Student: What is the target, and where does the binder sit on it?

Tutor: It is large ribosomal subunit protein uL18 from Candidatus Berkelbacteria, possibly just one domain. The binder, a nanobody, sits against a helix end and neighboring strands and loops.

Student: Here are the starting sequences, each numbered sequentially, without an antibody scheme.

Target: MYQVPNRTTKRLARVRRIRAKLQGTAMRPRLSVHRSLTTLSAQLINDELGQTILAADSRGLTGKPVEKATLLGKKLADLAKTAGVAQIVFDRRGYKYHGQISSLATALRANGLEF

Nanobody: QVQLVESGGGLVQAGGSLRLSCAASGSTSNIKLMGWYRQAPGKQREVVATSLLSIPEQYADSVKGRFTISRDNDKNTVDLQMNNLKPEDTADYYCRAESGGYGIPIRGYWGQGTQVTVSS

Predicted starting complex, target first:
Amino acid sequence: MYQVPNRTTKRLARVRRIRAKLQGTAMRPRLSVHRSLTTLSAQLINDELGQTILAADSRGLTGKPVEKATLLGKKLADLAKTAGVAQIVFDRRGYKYHGQISSLATALRANGLEF
Amino acid sequence: QVQLVESGGGLVQAGGSLRLSCAASGSTSNIKLMGWYRQAPGKQREVVATSLLSIPEQYADSVKGRFTISRDNDKNTVDLQMNNLKPEDTADYYCRAESGGYGIPIRGYWGQGTQVTVSS
């Protein structure tokens, strides 16, 4: 029998709905951002499988931190296009939406990613 | 409108093999992703393997090395070769297709499923 128990199912459904706001899939992966003292990086993640589709970082890019973030956004968008990805879930991981993070998001959108 | 028809399910002993097949028909020109999901009794549906154009196929950790997804984009078919089957692979297996992207809304389609039972 494939029926799920009623009470446990309702609680699990609520947890799934909350997580689904940030959950990436193969066609709409989650873009997860990491910022260190010297490097901005991001991954496109398929959360259904717990696997990274592609990643890039700001090493080797030149300019001020926000200029590097803009260049990283172009780089990620180009890689995503090559991989057949047009939509993402943007996961800023608690970073404030300004500076490098906002520059990255702006560049991703300007280069054709939908979120 | 996309219709998905699965075949190849059945009863098999542990250690055995089965090959599932899925054919897509209808408005198939915008299908980007094809894959296999499964639902065991009392569990939620889970992804088994996916094939999205332009990237390597991805597999659930529990099936890596045992299952192989293959896809024919000209025929719009996707197969799942399942080797070294275990009782925990017992489930209803569902074909899924997703279409859209690039300004077109993503839509998902499911087949009706094919039952796989692995006896110990």

Tutor: All structures and binding effects here are computed estimates, untested by experiment. Each design edits the parent sequence, the best nanobody so far.

Student: In CDR2, Thr50 only grazes target Leu49. Is p.Thr50Glu enhancing, neutral or detrimental for affinity?

Tutor: Neutral, by prediction, so the parent sequence stays. Glu50 hydrogen-bonds to target Asn46 but lies near the target's negatively charged Glu48. Attraction and repulsion may cancel.

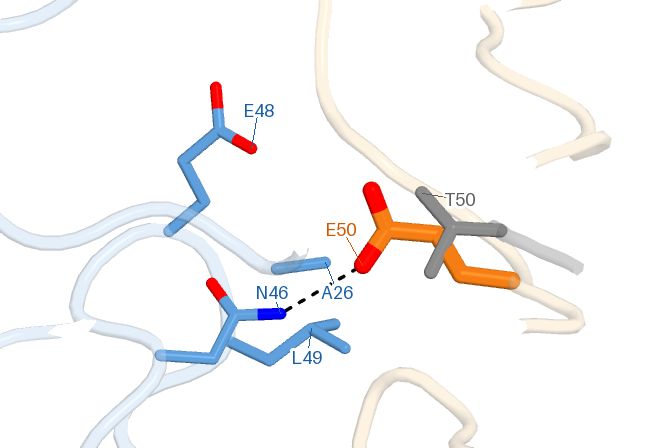
The p.Thr50Glu edit near target Asn46, Glu48 and Leu49, with the old side chain gray, the new one orange and target residues blue. Here and below, any dashes link polar atoms that lie close in one sampled model; a bond that most other predictions lack is treated as absent in the text.

Student: Ser54 rests on target Ala83, and CDR3's Ile106 on target Met27 and Gln87. Is p.Ser54Ile + p.Ile106Thr worse at binding than the parent sequence?

Tutor: Yes, it is predicted to be far worse, with no reliable binding arrangement. Isoleucine may crowd the helix end, or threonine may offer too little nonpolar surface.

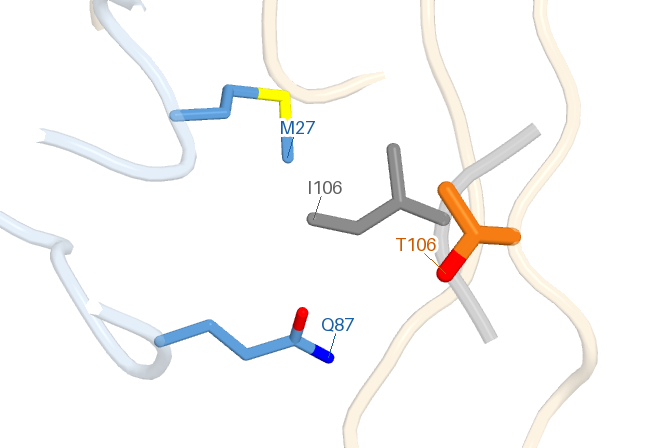
The p.Ile106Thr edit, overlaid on the parent pose, with target Met27 and Gln87.

Student: The backbone of Gly103 hydrogen-bonds to target Glu114. Is p.Gly103Arg predicted to strengthen or weaken binding?

Tutor: It is predicted to strengthen it greatly, and this becomes the parent sequence. The bond remains, Gly101's backbone gains one to target Gln87, and Tyr102 shifts from target Ala86 to Gly112. No salt bridge appears, so arginine may act by reshaping CDR3.

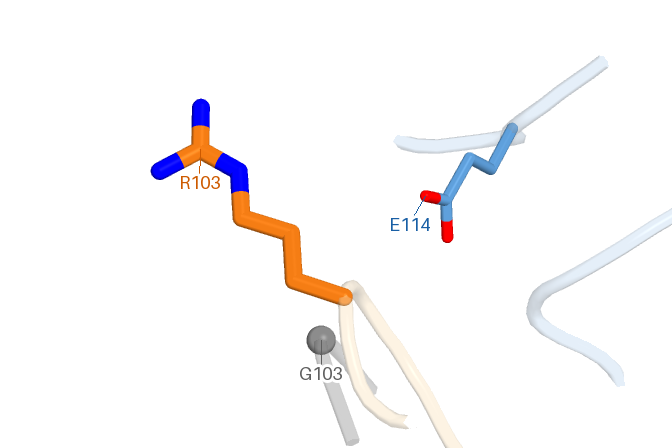
The p.Gly103Arg edit beside target Glu114.

Student: Tyr102 now lies against target Gly112, while Pro105 brushes target Gln87. Does p.Tyr102Asn + p.Pro105Glu improve complementarity?

Tutor: No, predicted binding worsens sharply, and no dependable pose emerges. Losing tyrosine's broad surface or proline's rigidity could be responsible.

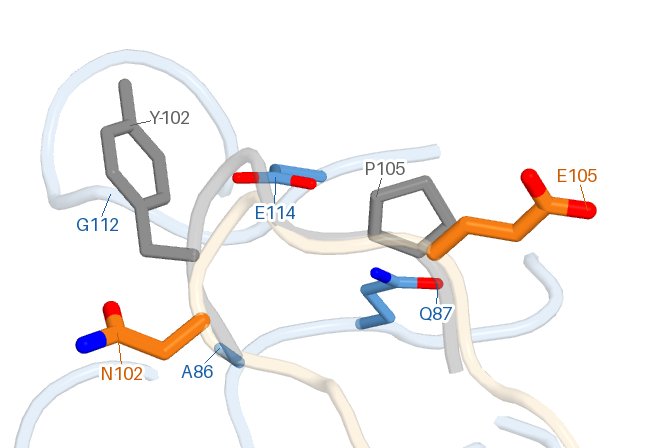
The p.Tyr102Asn + p.Pro105Glu edits with target Ala86, Gln87, Gly112 and Glu114.

Student: Gly101 has that backbone bond to target Gln87. How would you rate p.Gly101Asp for binding?

Tutor: Neutral, most likely, and it isn't kept. Asp101 makes the same modeled bond, which needs no particular side chain.

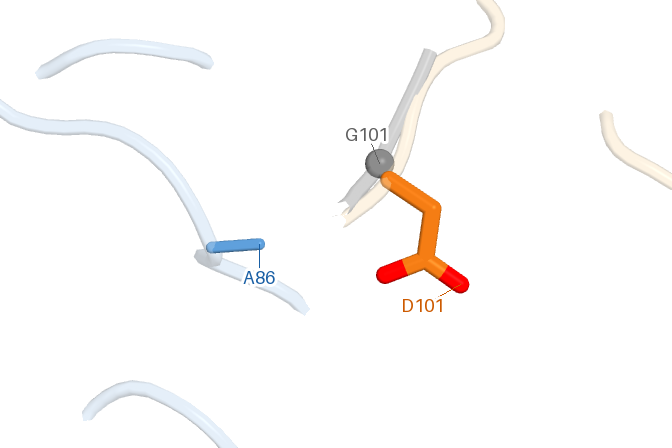
The p.Gly101Asp edit beside target Ala86.

Student: Leu52 packs against target Ala26 and Met27, and Tyr59's backbone bonds to target Gln51. How would you classify p.Leu52Gln + p.Tyr59Phe?

Tutor: Detrimental to predicted affinity. Phe59 keeps the bond, but Gln52 retains only target Ala26, and the binder's Ile55 loses target Ile53. A polar amide probably suits this greasy patch poorly, though neither edit appears alone.

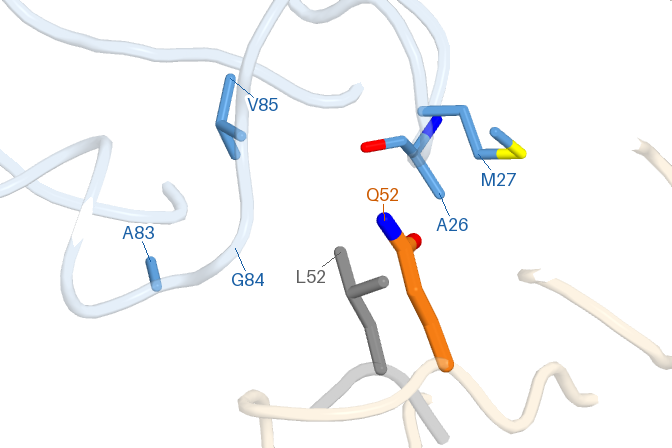
The p.Leu52Gln edit among target Ala26, Met27, Ala83, Gly84 and Val85.

Student: Gly100, in CDR3, hardly reaches target Met27. Does p.Gly100Met bind worse than the parent sequence?

Tutor: Yes, far worse by prediction, with no trustworthy pose. The loop may need glycine's flexibility, or lack room for a side chain here.

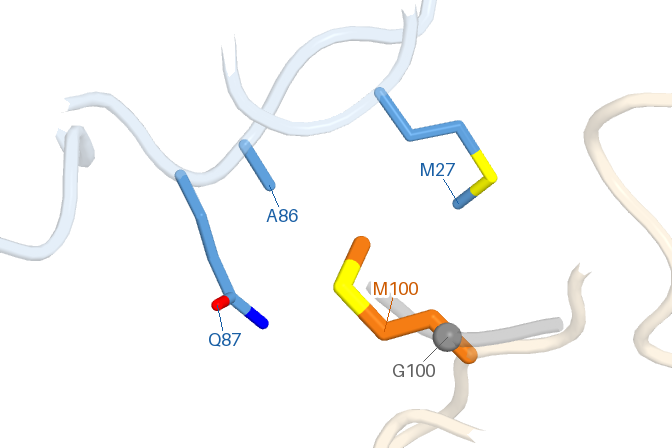
The p.Gly100Met edit, overlaid on the parent pose, with target Met27, Ala86 and Gln87.

Student: Ile55 sits against target Ile53 and Ala83, and Arg103's backbone bonds to target Glu114. Should p.Ile55Val + p.Arg103Gly strengthen or weaken binding?

Tutor: The prediction is stronger binding, so this is the new parent sequence, with arginine gone again. Val55 keeps both partners. The binder's Leu53 gains a backbone-to-backbone bond with target Ala83, Leu52 reaches target Ile53, and Lys32 meets target Gly84. Several contacts disappear, including the backbone bonds from 101 and 103. Smaller valine may let CDR2 settle closer, but this pair cannot establish that.

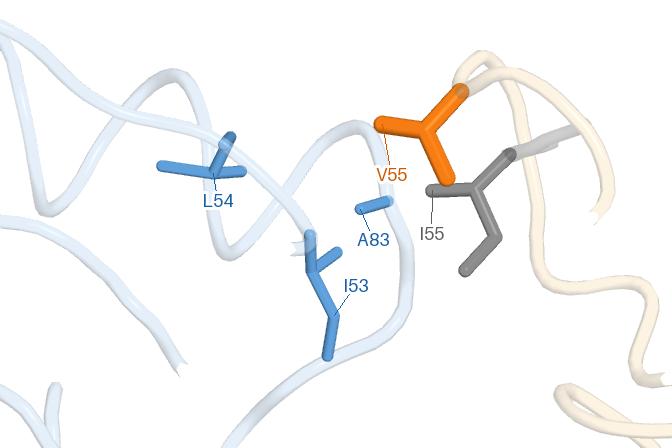
The p.Ile55Val edit with target Ile53, Leu54 and Ala83.

Student: Ser54 now touches target Thr82. Tyr102 covers target Lys81, Val85, Ala86 and Gly112, and hydrogen-bonds to Val85's backbone. Does p.Ser54Ala + p.Tyr102Ile improve the fit?

Tutor: Yes, predicted binding improves, and both edits carry forward. Ala54 still touches target Thr82, while Ile102 keeps all those partners except Val85. Ile104's backbone gains a bond to target Gln87, Ile106 picks up target Met27, and Gln58 regains target Leu49. Compact nonpolar side chains may seat the loops better, though the credit cannot be divided here.

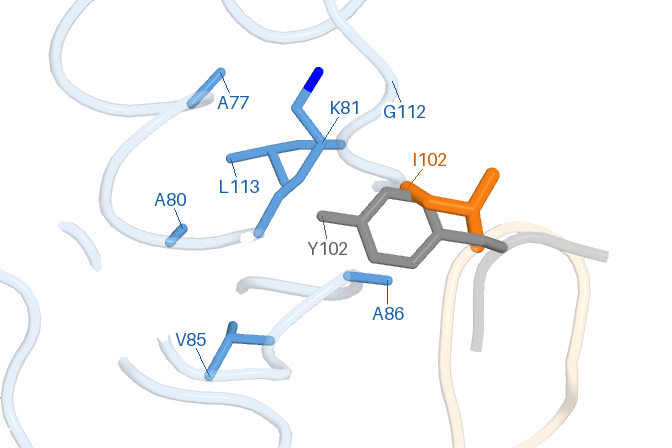
The p.Tyr102Ile edit among target Lys81, Val85, Ala86 and Gly112.

Student: Val55 contacts target Ile53 and Ala83, and Ile102 contacts target Lys81, Ala86 and Gly112. How do you rate p.Val55Ser + p.Ile102Tyr?

Tutor: Very harmful to binding, most likely. In the model, Ser55 trades its packing for a bond to target Ala83's backbone, and Tyr102 keeps only target Ala86. Leu52 and Lys32 also lose contacts. New hydrogen bonds, including ones from Gln58 and Gly103, apparently cannot replace that packing.

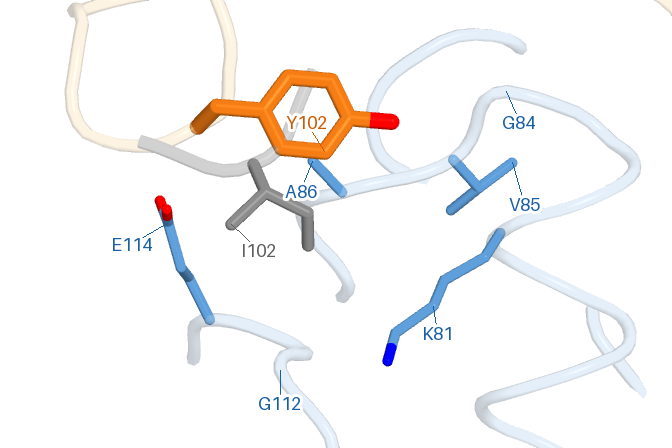
The p.Ile102Tyr edit near target Lys81, Ala86, Gly112 and Glu114.

Student: Thr50 skims target Asn46 and Leu49. Is p.Thr50Val enhancing, neutral or detrimental?

Tutor: Predicted to be neutral, so threonine stays. Val50 is just as peripheral, while Gln58 gains a bond to target Asn46 and Leu33 loses target Ala26. With glutamate also neutral earlier, position 50 seems tolerant.

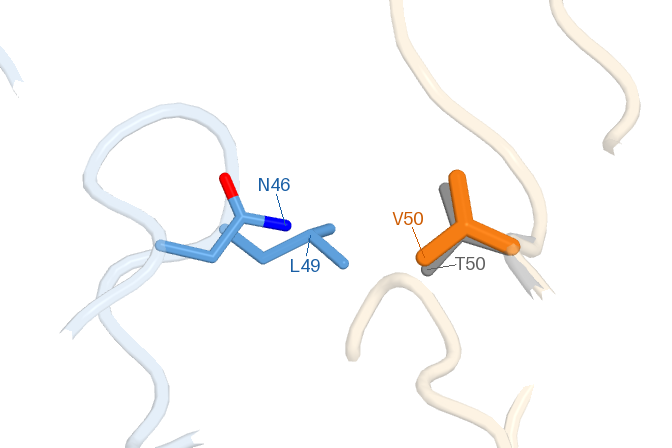
The p.Thr50Val edit beside target Asn46 and Leu49.

Student: Val55 lies against target Ile53 and Ala83. Is p.Val55Ile alone worse at binding than the parent sequence?

Tutor: Yes, it is predicted to be worse. Ile55 adds target Leu54, but Leu52 trades target Ala26 and Ile53 for Ala83, and the binder's Leu53 loses its backbone bond. One extra carbon seems to displace its neighbors, which supports valine's part in the earlier gain.

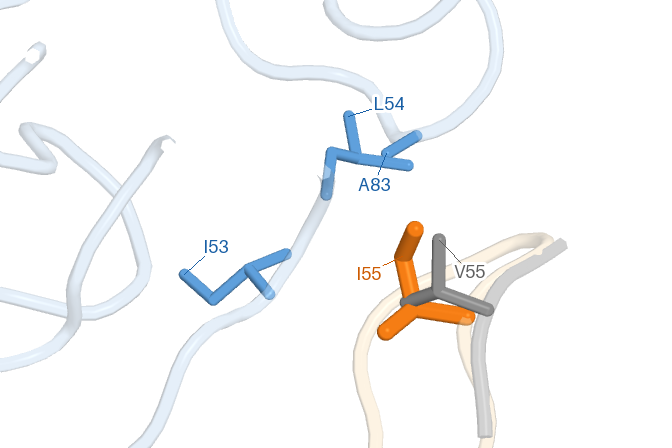
The p.Val55Ile edit with target Ile53, Leu54 and Ala83.

Student: CDR1's Leu33 packs against target Ala26 and Met27, and Tyr59's backbone bonds to target Gln51. Would p.Leu33Val + p.Tyr59Arg strengthen or weaken binding?

Tutor: It is predicted to weaken it greatly. Both positions keep their contacts, yet Leu52 loses target Ala26, Ile102 loses target Gly112, and the bond from Leu53 to target Ala83 breaks. The binder may shift as a whole, but the contacts don't show which edit is responsible.

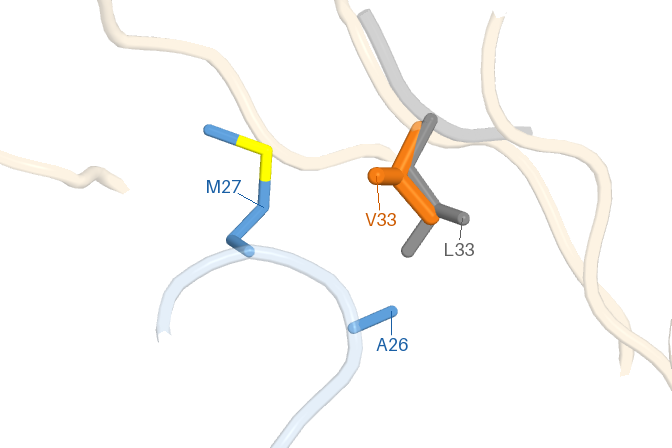
The p.Leu33Val edit with target Ala26 and Met27.

Student: Gly100 only brushes target Met27, while Ile106 presses on target Met27, Arg28 and Gln87. Does p.Gly100Tyr + p.Ile106Phe improve complementarity?

Tutor: No, predicted binding is much worse, and the pose becomes uncertain. Either ring could crowd the interface. Methionine at 100 was enough to do similar damage, so phenylalanine need not be at fault.

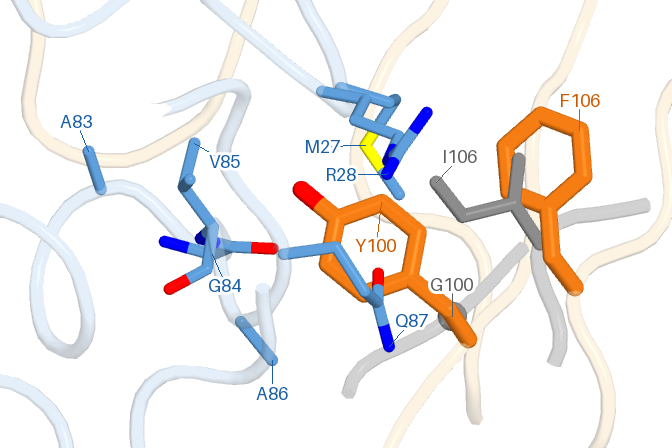
The p.Gly100Tyr + p.Ile106Phe edits, overlaid on the parent pose, near target Met27, Arg28 and Gln87.

Student: The binder's Leu53 packs on target Ala83 and shares a backbone bond with it, while Val55 touches target Ile53 and Ala83. How would you rate p.Leu53Thr + p.Val55Phe?

Tutor: Most likely very harmful to binding. The modeled Thr53 keeps the packing but not the bond. Phe55 adds target Leu54, Leu52 slides toward target Ala83 and Val85, and Ile102 loses target Gly112. This resembles isoleucine at 55, suggesting excess bulk, though threonine may contribute.

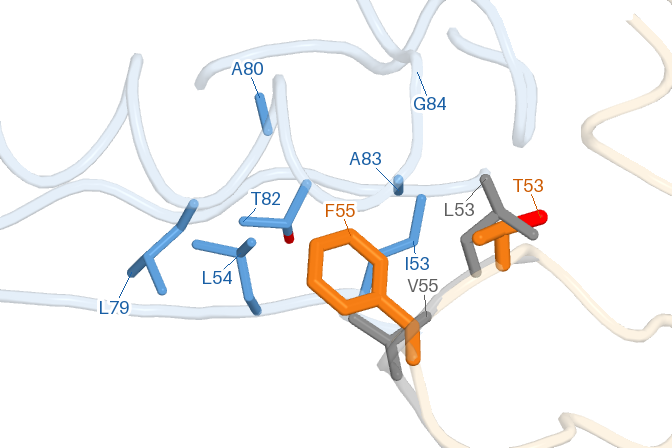
The p.Leu53Thr + p.Val55Phe edits near target Ile53, Leu54, Thr82 and Ala83.

Student: The parent sequence still has Val55 on target Ile53 and Ala83, and Ile102 on target Lys81, Ala86 and Gly112. How would you classify p.Val55Ile + p.Ile102Tyr?

Tutor: Strongly detrimental, by prediction. Ile55 keeps valine's partners, but Tyr102 holds only target Ala86. Lys32 and Leu52 each lose a contact, and Leu53 loses its backbone bond. The drop exceeds that of p.Val55Ile alone, suggesting that isoleucine suits 102 better than tyrosine in this setting.

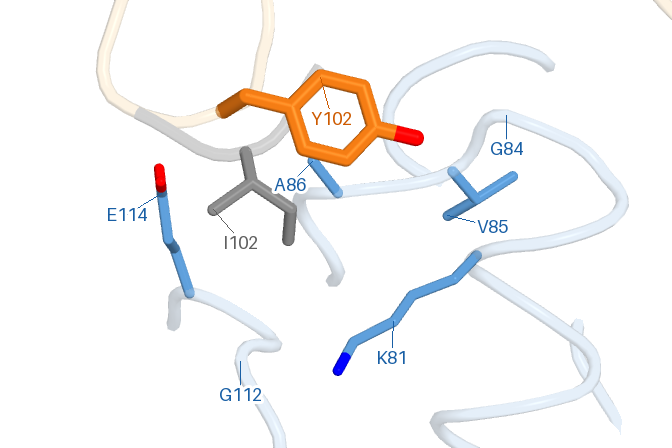
The p.Ile102Tyr edit with target Lys81, Val85, Ala86 and Gly112.

Student: Which design is best overall?

Tutor: The one carrying p.Ser54Ala + p.Ile55Val + p.Tyr102Ile. It is predicted to bind far better than the starting nanobody, with a confidently modeled interface.

Final nanobody: QVQLVESGGGLVQAGGSLRLSCAASGSTSNIKLMGWYRQAPGKQREVVATSLLAVPEQYADSVKGRFTISRDNDKNTVDLQMNNLKPEDTADYYCRAESGGIGIPIRGYWGQGTQVTVSS

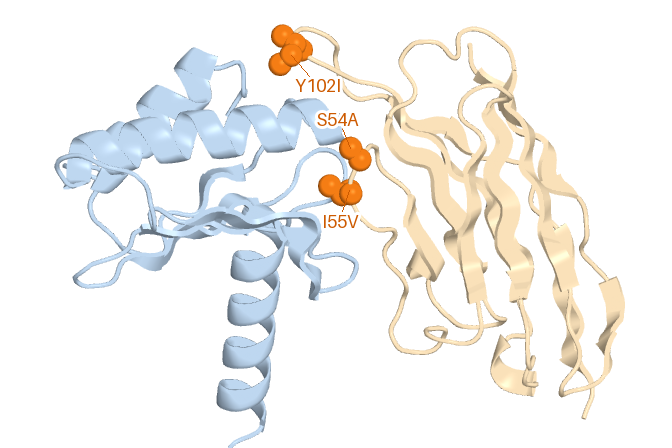
The final complex, with the target pale blue, the binder pale orange and side chains that differ from the start as orange spheres.

Student: What does this target want from a binder?

Tutor: The predictions favor compact nonpolar side chains that leave room for backbone hydrogen bonds. Valine suits position 55, against target Ile53 and Ala83, and isoleucine suits 102, against target Lys81, Ala86 and Gly112. Alanine fits at 54 beside target Thr82, though its own contribution is unknown.

Leu33, Leu52 and Ile106 supply hydrophobic packing around target Ala26, Met27 and Ile53, although they were only ever changed alongside other edits. The backbones of binder residues 53, 59 and 104 bond to target Ala83, Gln51 and Gln87, respectively. The framework's Tyr37 and Val47, never varied, meet the target's Glu48 and Leu49 loop.

Positions 50 and 101 appear tolerant, and arginine at 103 helped one parent sequence but proved dispensable. The predictions argue against replacing Gly100 with a large residue or enlarging Val55 and, less firmly, against polar substitutes at the packing positions. An added contact is worth little if it pushes its neighbors out of place.